Engineer: The target is a CHRD domain-containing protein from Streptomyces, possibly just one domain of it.

Target sequence: MPDRKDFDTGPIVFGDGVAAGGNAHLSVFSDGTYSMTGHFHASGLPSYDVSVVFIVADDEGRPISFGHTGRVHGTLEPGSRDHDFAGTENDPMIQQLWPTGFGDQGEWKANVNINIQEMIDAAKNDVSDAALVASVFV

Starting antibody Fv: VH: EVQLVQSGAEVKKPGESLKISCRGSGYESIFVYIGWVRQMPGKGLEWMGIINPYNSVTRYSPSFQGQVTISADKSINTAYLQWSSLKASDTAMYYCARGVSLGGFTNIKYNYWGQGTLVTVSS VL: DIQMTQSPSSLSASVGDRVTITCRASQSISNYLNWYQQKPGKTPKLLIYAASKLKSGVPSRFSGSGSGTDFTLTISSLQPEDFATYYCQQTYDGGNLSFGQGTKVEIK

Predicted structure:
Amino acid sequence: MPDRKDFDTGPIVFGDGVAAGGNAHLSVFSDGTYSMTGHFHASGLPSYDVSVVFIVADDEGRPISFGHTGRVHGTLEPGSRDHDFAGTENDPMIQQLWPTGFGDQGEWKANVNINIQEMIDAAKNDVSDAALVASVFV
Amino acid sequence: EVQLVQSGAEVKKPGESLKISCRGSGYESIFVYIGWVRQMPGKGLEWMGIINPYNSVTRYSPSFQGQVTISADKSINTAYLQWSSLKASDTAMYYCARGVSLGGFTNIKYNYWGQGTLVTVSS
Amino acid sequence: DIQMTQSPSSLSASVGDRVTITCRASQSISNYLNWYQQKPGKTPKLLIYAASKLKSGVPSRFSGSGSGTDFTLTISSLQPEDFATYYCQQTYDGGNLSFGQGTKVEIK
């Protein structure tokens, strides 16, 4: 069995009256396999494009990003309120970085109507010095 | 291989200035943070402060705010700890430590440490 | 300011013993807690992060538990190389990444 490390968002809660939420889970394996699963839901009138990204690094700070975006439909738009996702892929860089501690550093970000690359770029300049009690940043 | 190499031991008199260095090598990353930690003889670890060399933003322990200056030169992967006027009570071992954080200054884990710089301040 | 208090300040134990070290925060810090080991004359070494996650390469006899204010480092079967001082560190307040005062472990 390959070694594994897991990352989970728990319940995702957005601020500012955003009536959407969800959860996501990432598993990474020493053979380079990764699995990402999750669910997004809209509970109000507006629709949202919900994005989640896991940023995982080794001890040298070399990151790999694992992201997913899905649309959830509110009352004012036809379509499903729910978006489920599940996938298994392989990235050889996970295997290459495993000996230097890949998975020892990990964080996730989630937002609505913001693309994954914008979220990654914001993380590079993060100056936060107060930990969030909830598992979501907006 | 990640290495943090600190400048050599210092013997100083009270009132003198001092700038010690911490040079990193063997890594490339923009999520890297450099912290400074004091250990007085026979005592525990005391967190002094931290810098993000990418944007030069610093944070200081309340106990060290105004007592030292932390800076960095990212072009040579080097962080600095600096006193304008040393006191005998500054006699200690000073470590730099490197962490990776994907959440700013929170959730820092110091996974690599320099060898330490012994600073002795006596008349 | 978040105060980190360790107990005990020192202990002696035999090879093979289960050793438990506690760390208490003056306010909730969720799981934002690291454990370090420092052997005499050596630099500190990260053992545990996020309260319970074992750093790669650290022996599985080390484990961490706790959330909120009360945290525990456990060595399930103490080995001669585990003679060291152990420190907790909170990372919840990024403006003051304070350490506990340390726990010295001596092996009989």
């Amino acid at each position: 069995m390959p070694d594994r490390k897991d990352f989970d968002t728990g319940p995702i809660v957005f601020g500012d009256g955003v009536a959407a939420g969800g959860n996501a889970h990432l598993s990474v394996f020493s053979d380079g396999t990764y699995s990402m699963t999750g669910h997004f839901h809209a509970s109000g009138l507006p629709s949202y494009d919900v994005s989640v990204v896991f940023i995982v690094a080794d001890d040298e700070g070399r990151p790999i990003s694992f992201g997913h975006t899905g649309r959830v439909h509110g009352t004012l738009e036809p379509g499903s309120r729910d978006h489920d996702f599940a996938g298994t892929e392989n990235d050889p860089m996970i295997q290459q970085l495993w000996p230097t501690g890949f998975g020892d550093q990990g964080e996730w970000k989630a937002n609505v109507n913001i693309n994954i690359q914008e979220m990654i770029d914001a993380a590079k300049n993060d100056v936060s010095d107060a930990a969030l009690v909830a598992s979501v940043f907006v | 291989e990640v290495q943090l190499v600190q400048s050599g031991a210092e013997v100083k008199k009270p009132g003198e200035s001092l700038k010690i260095s911490c040079r990193g090598s063997g890594y490339e990353s923009i999520f890297v943070y450099i912290g400074w930690v004091r250990q007085m003889p026979g005592k525990g670890l005391e967190w002094m402060g931290i810098i993000n060399p990418y944007n030069s933003v610093t944070r200081y322990s309340p106990s060290f705010q105004g007592q030292v200056t932390i800076s960095a030169d990212k072009s040579i992967n080097t962080a600095y700890l600096q006193w304008s006027s040393l006191k005998a009570s500054d006699t200690a071992m000073y470590y730099c430590a490197r962490g990776v954080s994907l959440g700013g200054f929170t959730n820092i884990k110091y996974n690599y440490w320099g060898q330490g710089t012994l600073v002795t301040v006596s008349s | 300011d978040i105060q980190m208090t360790q107990s005990p300040s020192s202990l002696s134990a035999s090879v093979g013993d289960r050793v438990t070290i506690t760390c208490r925060a003056s306010q909730s810090i969720s799981n934002y807690l690291n454990w370090y080991q420092q052997k005499p004359g050596k630099t500190p070494k990260l053992l545990i992060y996020a309260a319970s996650k074992l750093k790669s390469g650290v022996p599985s006899r080390f484990s961490g538990s706790g959330s909120g204010t009360d945290f525990t480092l456990t060595i399930s079967s103490l080995q001669p190389e585990d003679f060291a001082t152990y420190y907790c560190q909170q990372t919840y307040d990024g403006g003051n990444l304070s350490f506990g005062q340390g726990t010295k472990v001596e092996i009989k």

Where is the site?

Analyst: The starting antibody covers the acidic loop at D59 and E60, the stretch from D104 to E107, and the region from A123 to A131. All structures and binding effects here are computed estimates, untested by experiment. Numbering is sequential along each chain. Residues labelled heavy or light are the antibody's, and the rest are the target's.

Engineer: The first mutant has heavy F to S at position 105, heavy K to L at 109 and light S to R at 56. Heavy F105 lies against V127, S128 and D129, while the other two graze D104. Predicted binding: up, down or flat?

Analyst: Down. No reliable pose emerges. Losing the aromatic ring may matter, but the three effects can't be separated.

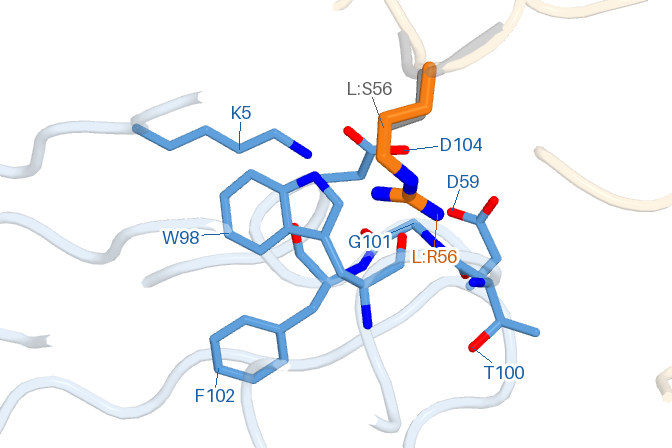
Light S to R at position 56 near G101 and D104, with the old side chain gray, the new one orange and the target's residues blue. Dashes in these pictures mark polar contacts in a single prediction; a bond that most other predictions lack is treated as absent in the text.

Engineer: Take heavy F to Y at position 31 and Y to W at 33. Heavy F31 touches P63 and A123, and heavy Y33 skims D126. Is predicted binding lost?

Analyst: No, it's gained, and this becomes the parent. Heavy Y31 keeps P63, while heavy W33 finds no stable contact. The pose shifts, bringing heavy Y27 against G61, R62 and P63, so the benefit may be indirect.

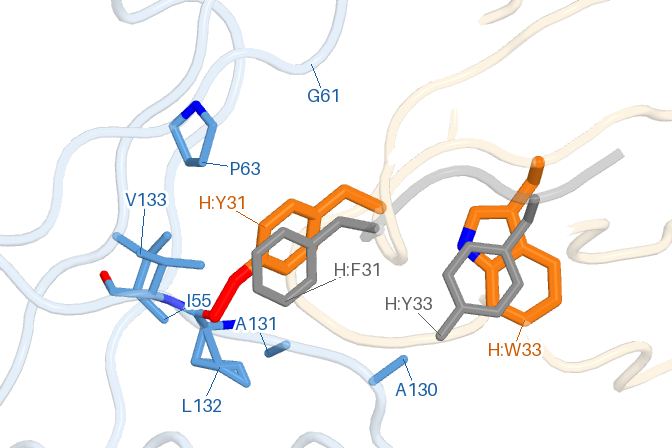
Heavy F to Y at position 31 and Y to W at 33, with P63 and L132.

Engineer: Heavy I30 rests on K124, heavy R98 hydrogen-bonds to the E60 backbone, and heavy G104 brushes D129 and A131. With I to V at position 30, R to H at 98 and G to M at 104, should we expect improvement?

Analyst: Yes, improvement is expected, and all three carry forward. Heavy V30 and heavy H98 still touch K124 and E60, and heavy M104 reaches W108 and S135. In the shifted pose, heavy Y31 gains I55 and heavy W33 gains S128, while heavy Y27 lets go. Methionine against tryptophan plausibly buries more nonpolar surface, though its share is unknown.

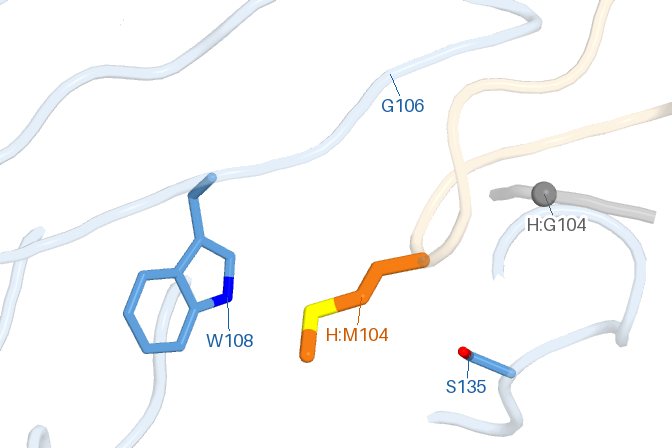
Heavy G to M at position 104, beside W108 and S135.

Engineer: Heavy V100 nestles against D59, E60, G61 and Q105, light Y32 touches A134, and light Y49 hydrogen-bonds to D104. Would heavy V to Y at position 100, light Y to V at 32 and light Y to K at 49 hold the target more firmly?

Analyst: No, far less firmly in the prediction, with no dependable pose. The added tyrosine may crowd the loop, and the two removed ones may be missed.

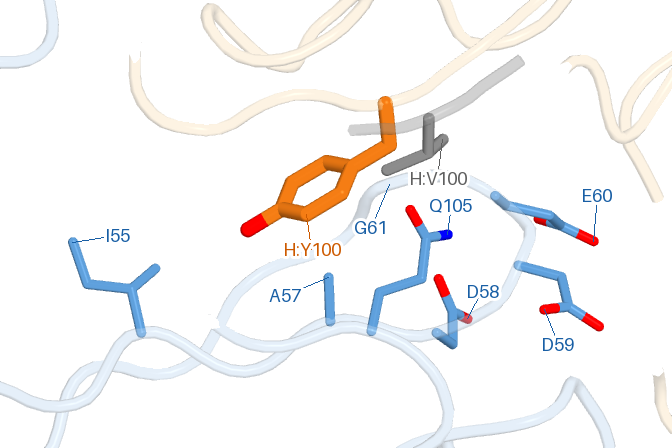
Heavy V to Y at position 100, near D59, E60, G61 and Q105.

Engineer: Does heavy V to T at position 100 alone, against those same residues, leave the target bound more firmly than the parent does?

Analyst: No, less firmly, as modelled. Threonine keeps G61 and makes a backbone hydrogen bond to Q105, but loses D59 and E60. A salt bridge from light K55 to D59 doesn't compensate. Threonine is about valine's size, so nonpolar character seems to matter.

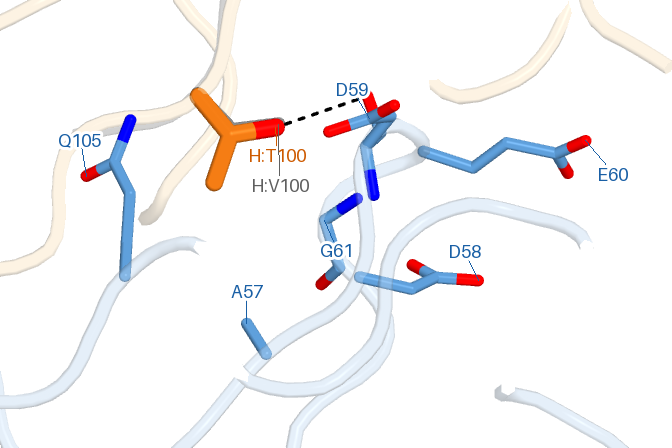
Heavy V to T at position 100, near G61 and Q105.

Engineer: Heavy V30 leans on K124. Is the mutant with V to S at position 30 a better binder than the parent?

Analyst: No, it's predicted to be poorer. Serine still touches K124, but the pose moves and heavy W33 loses S128. Valine probably covers the lysine's hydrocarbon stem better.

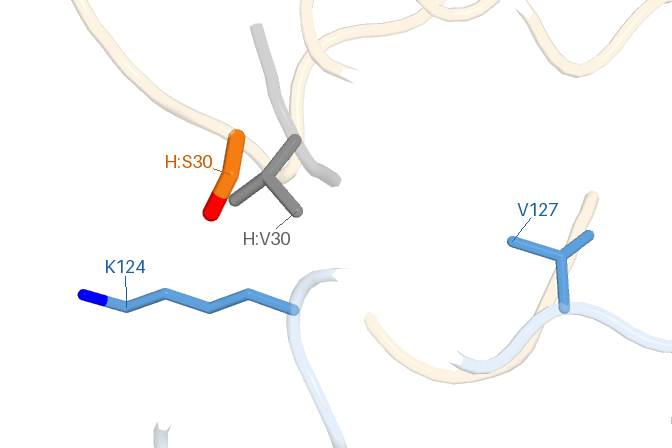
Heavy V to S at position 30, beside K124 and V127.

Engineer: Heavy M104 touches W108 and S135. Heavy F105 now contacts F7, G106, E107, W108 and F137. With M to V at position 104 and F to N at 105, is binding up, down or flat?

Analyst: Flat in the prediction, so the parent stays. Heavy V104 meets A130 and F137, and heavy N105 hydrogen-bonds to E107. These new contacts may offset the lost aromatic packing.

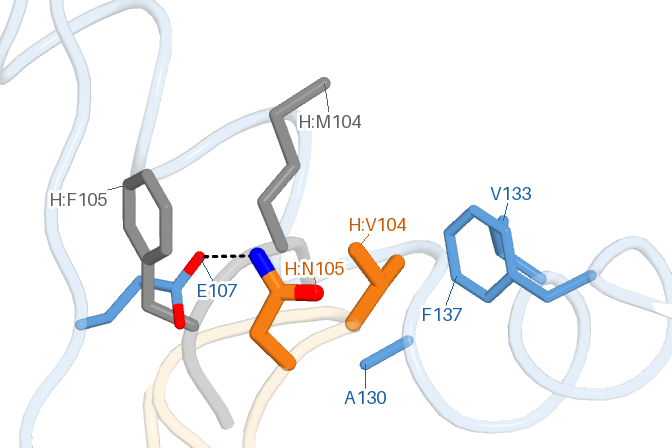
Heavy M to V at position 104 and F to N at 105, with E107, A130 and F137.

Engineer: Heavy V30 sits on K124, and heavy H98 and heavy Y112 on E60. Is binding lost with V to Q at position 30, H to K at 98 and Y to K at 112?

Analyst: Yes, predicted binding declines sharply. Heavy Q30 only skims K124 and V127, heavy K98 hydrogen-bonds to the D59 backbone, and heavy K112 has no lasting contact. Positive charge near the acidic loop apparently can't make up for the lost packing.

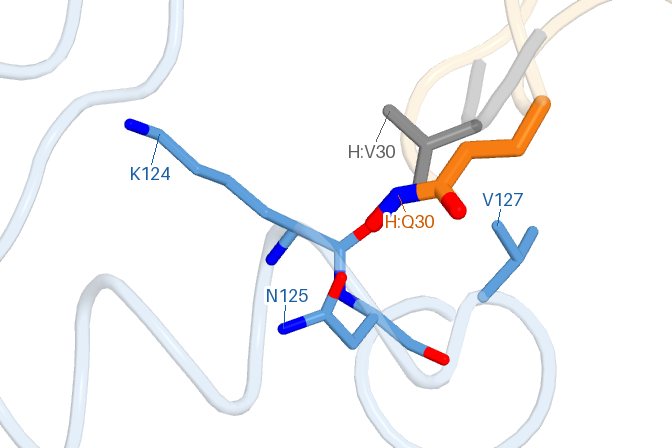
Heavy V to Q at position 30, near K124 and V127.

Engineer: Heavy V100 lies against the D59 loop, and heavy N107 makes a backbone hydrogen bond to Q105. Should we expect improvement from V to R at position 100 and N to R at 107?

Analyst: No, expect a steep decline. No trustworthy pose forms. Arginine may be too long and polar for the valine's place, though either mutation could be responsible.

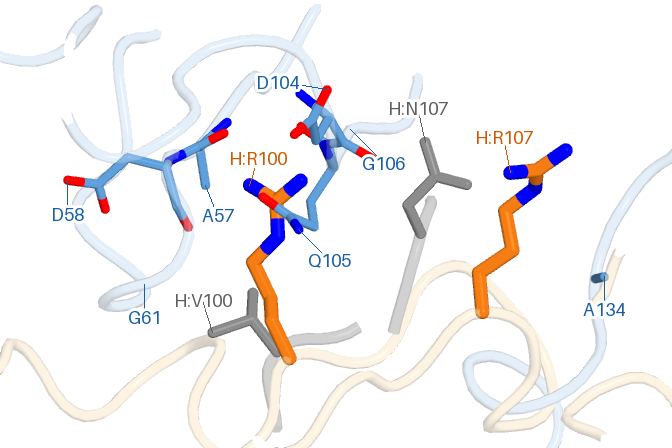
Heavy V to R at position 100 and N to R at 107, near G61, D104 and Q105.

Engineer: Heavy E28 has no stable target contact. Would E to P at position 28 give a firmer hold?

Analyst: Yes, a firmer hold is predicted, making this the parent. Proline settles against G61 and R62, although heavy N107 loses its bond to Q105. The ring may stiffen CDR-H1, and a negative charge near E60 is gone.

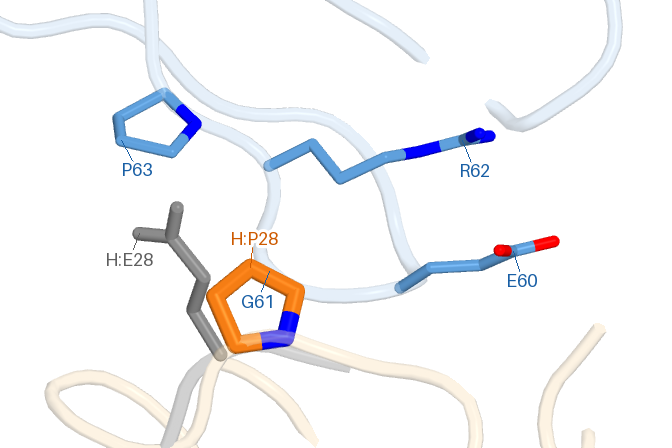
Heavy E to P at position 28, beside E60, G61 and R62.

Engineer: Heavy G103 grazes G106, A131 and V133, heavy N111 hydrogen-bonds to D59, and light G94 pairs backbones with L132. Do heavy G to S at position 103, heavy N to S at 111 and light G to A at 94 leave the target bound more firmly?

Analyst: No, less firmly in the model. Heavy S103 hydrogen-bonds to E107, but the D59 and L132 bonds vanish and heavy P28 disengages. The losses seem to outweigh the gains.

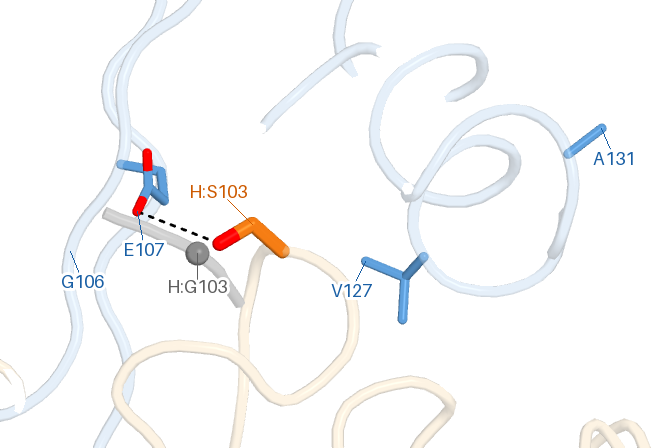
Heavy G to S at position 103, near G106 and E107.

Engineer: Heavy Y112 touches and hydrogen-bonds to E60, and heavy G103 has only those glancing contacts. Does G to H at position 103 with Y to L at 112 make a better binder?

Analyst: No, a much poorer one is predicted. Histidine reaches A130 and A134, but leucine makes no lasting contact and heavy P28 slips off again. Leucine has no hydroxyl to offer E60, and histidine may displace CDR-H3.

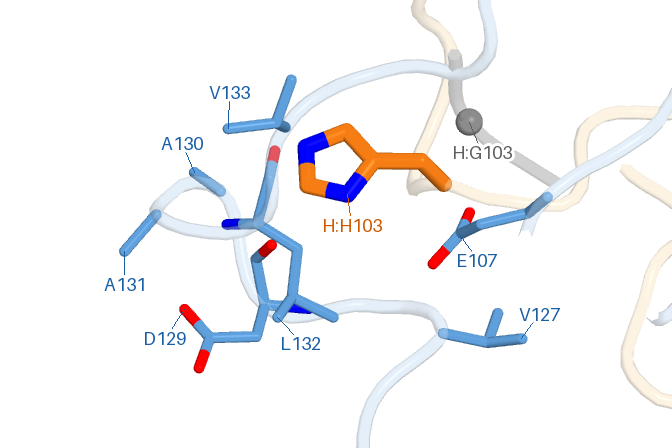
Heavy G to H at position 103, near A130, A131 and V133.

Engineer: Heavy F105 contacts F7, E107 and W108 and pairs backbones with Q105 and G106. With heavy F to W at position 105 and G to A at 103, again replacing that lightly touching glycine, is predicted binding up, down or flat?

Analyst: Down. Alanine makes a backbone hydrogen bond to E107, but tryptophan leaves the aromatic patch and merely brushes A130. Either larger residue could be rearranging the loop.

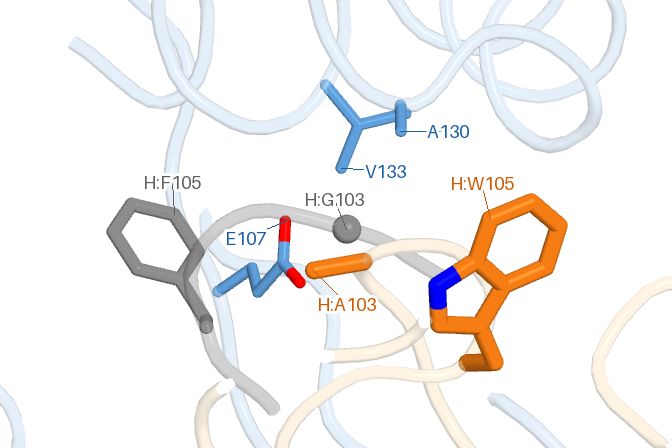
Heavy F to W at position 105 and G to A at 103, with E107 and A130.

Engineer: Heavy P28 touches G61 and R62, heavy W33 covers S128 and L132, and heavy N107 skims D104 and Q105. Is binding lost with P to E at position 28, W to Y at 33 and N to R at 107?

Analyst: Yes, predicted binding falls steeply. Arginine forms a salt bridge with E107, but both reverted residues lose their contacts, and heavy I50 and heavy V57 pull away from L132, S128 and D129. The bridge seemingly can't replace that much packing.

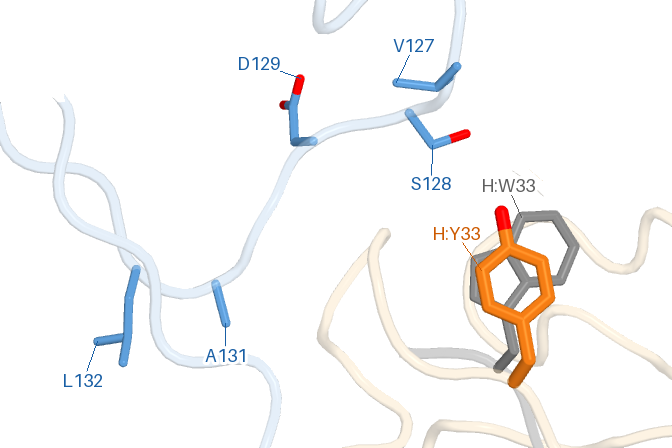
Heavy W to Y at position 33, near S128 and L132.

Engineer: Should we expect improvement from heavy F to I at position 105 alone, where the ring meets F7 and W108?

Analyst: No, expect a decline. Isoleucine only grazes D129, and heavy W33 and heavy I50 lose L132. Being hydrophobic appears insufficient, and phenylalanine's flat shape probably fits better.

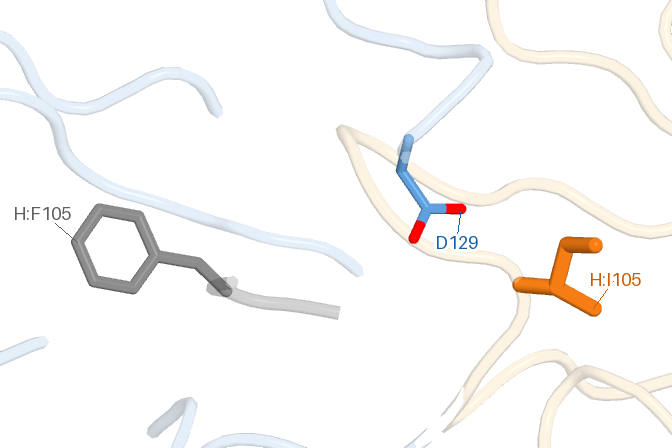
Heavy F to I at position 105, near D129.

Engineer: Which design is best overall?

Analyst: The last parent, whose heavy chain gains P28, V30, Y31, W33, H98 and M104. It is predicted to bind far better than the start, with moderate confidence in the interface.

Final sequence: VH: EVQLVQSGAEVKKPGESLKISCRGSGYPSVYVWIGWVRQMPGKGLEWMGIINPYNSVTRYSPSFQGQVTISADKSINTAYLQWSSLKASDTAMYYCAHGVSLGMFTNIKYNYWGQGTLVTVSS VL: DIQMTQSPSSLSASVGDRVTITCRASQSISNYLNWYQQKPGKTPKLLIYAASKLKSGVPSRFSGSGSGTDFTLTISSLQPEDFATYYCQQTYDGGNLSFGQGTKVEIK

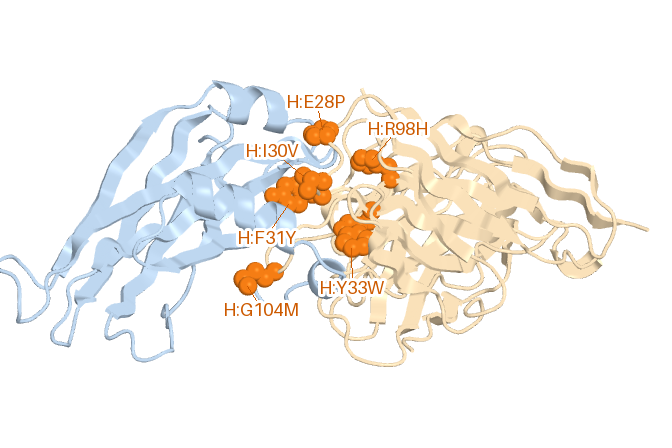
The whole final complex, with the target pale blue, the binder pale orange and the changed side chains as orange spheres.

Engineer: What does this target want from a binder?

Analyst: The predictions favor close packing supported by polar bonds. Around the acidic loop, they favor proline at heavy 28, compact nonpolar valine at heavy 100, and hydrogen bonds from heavy N111 and heavy Y112. Heavy V30 covers K124, heavy Y31 meets I55 and P63, and heavy W33 covers L132. Heavy M104 and heavy F105 lie against W108, although valine and asparagine together do about as well.

They disfavor polar or bulky residues at heavy 100, serine at heavy 30, isoleucine at heavy 105, and giving up packing for positive charge. Heavy G103 and light G94 look safest left alone, though their replacements only appear alongside other mutations.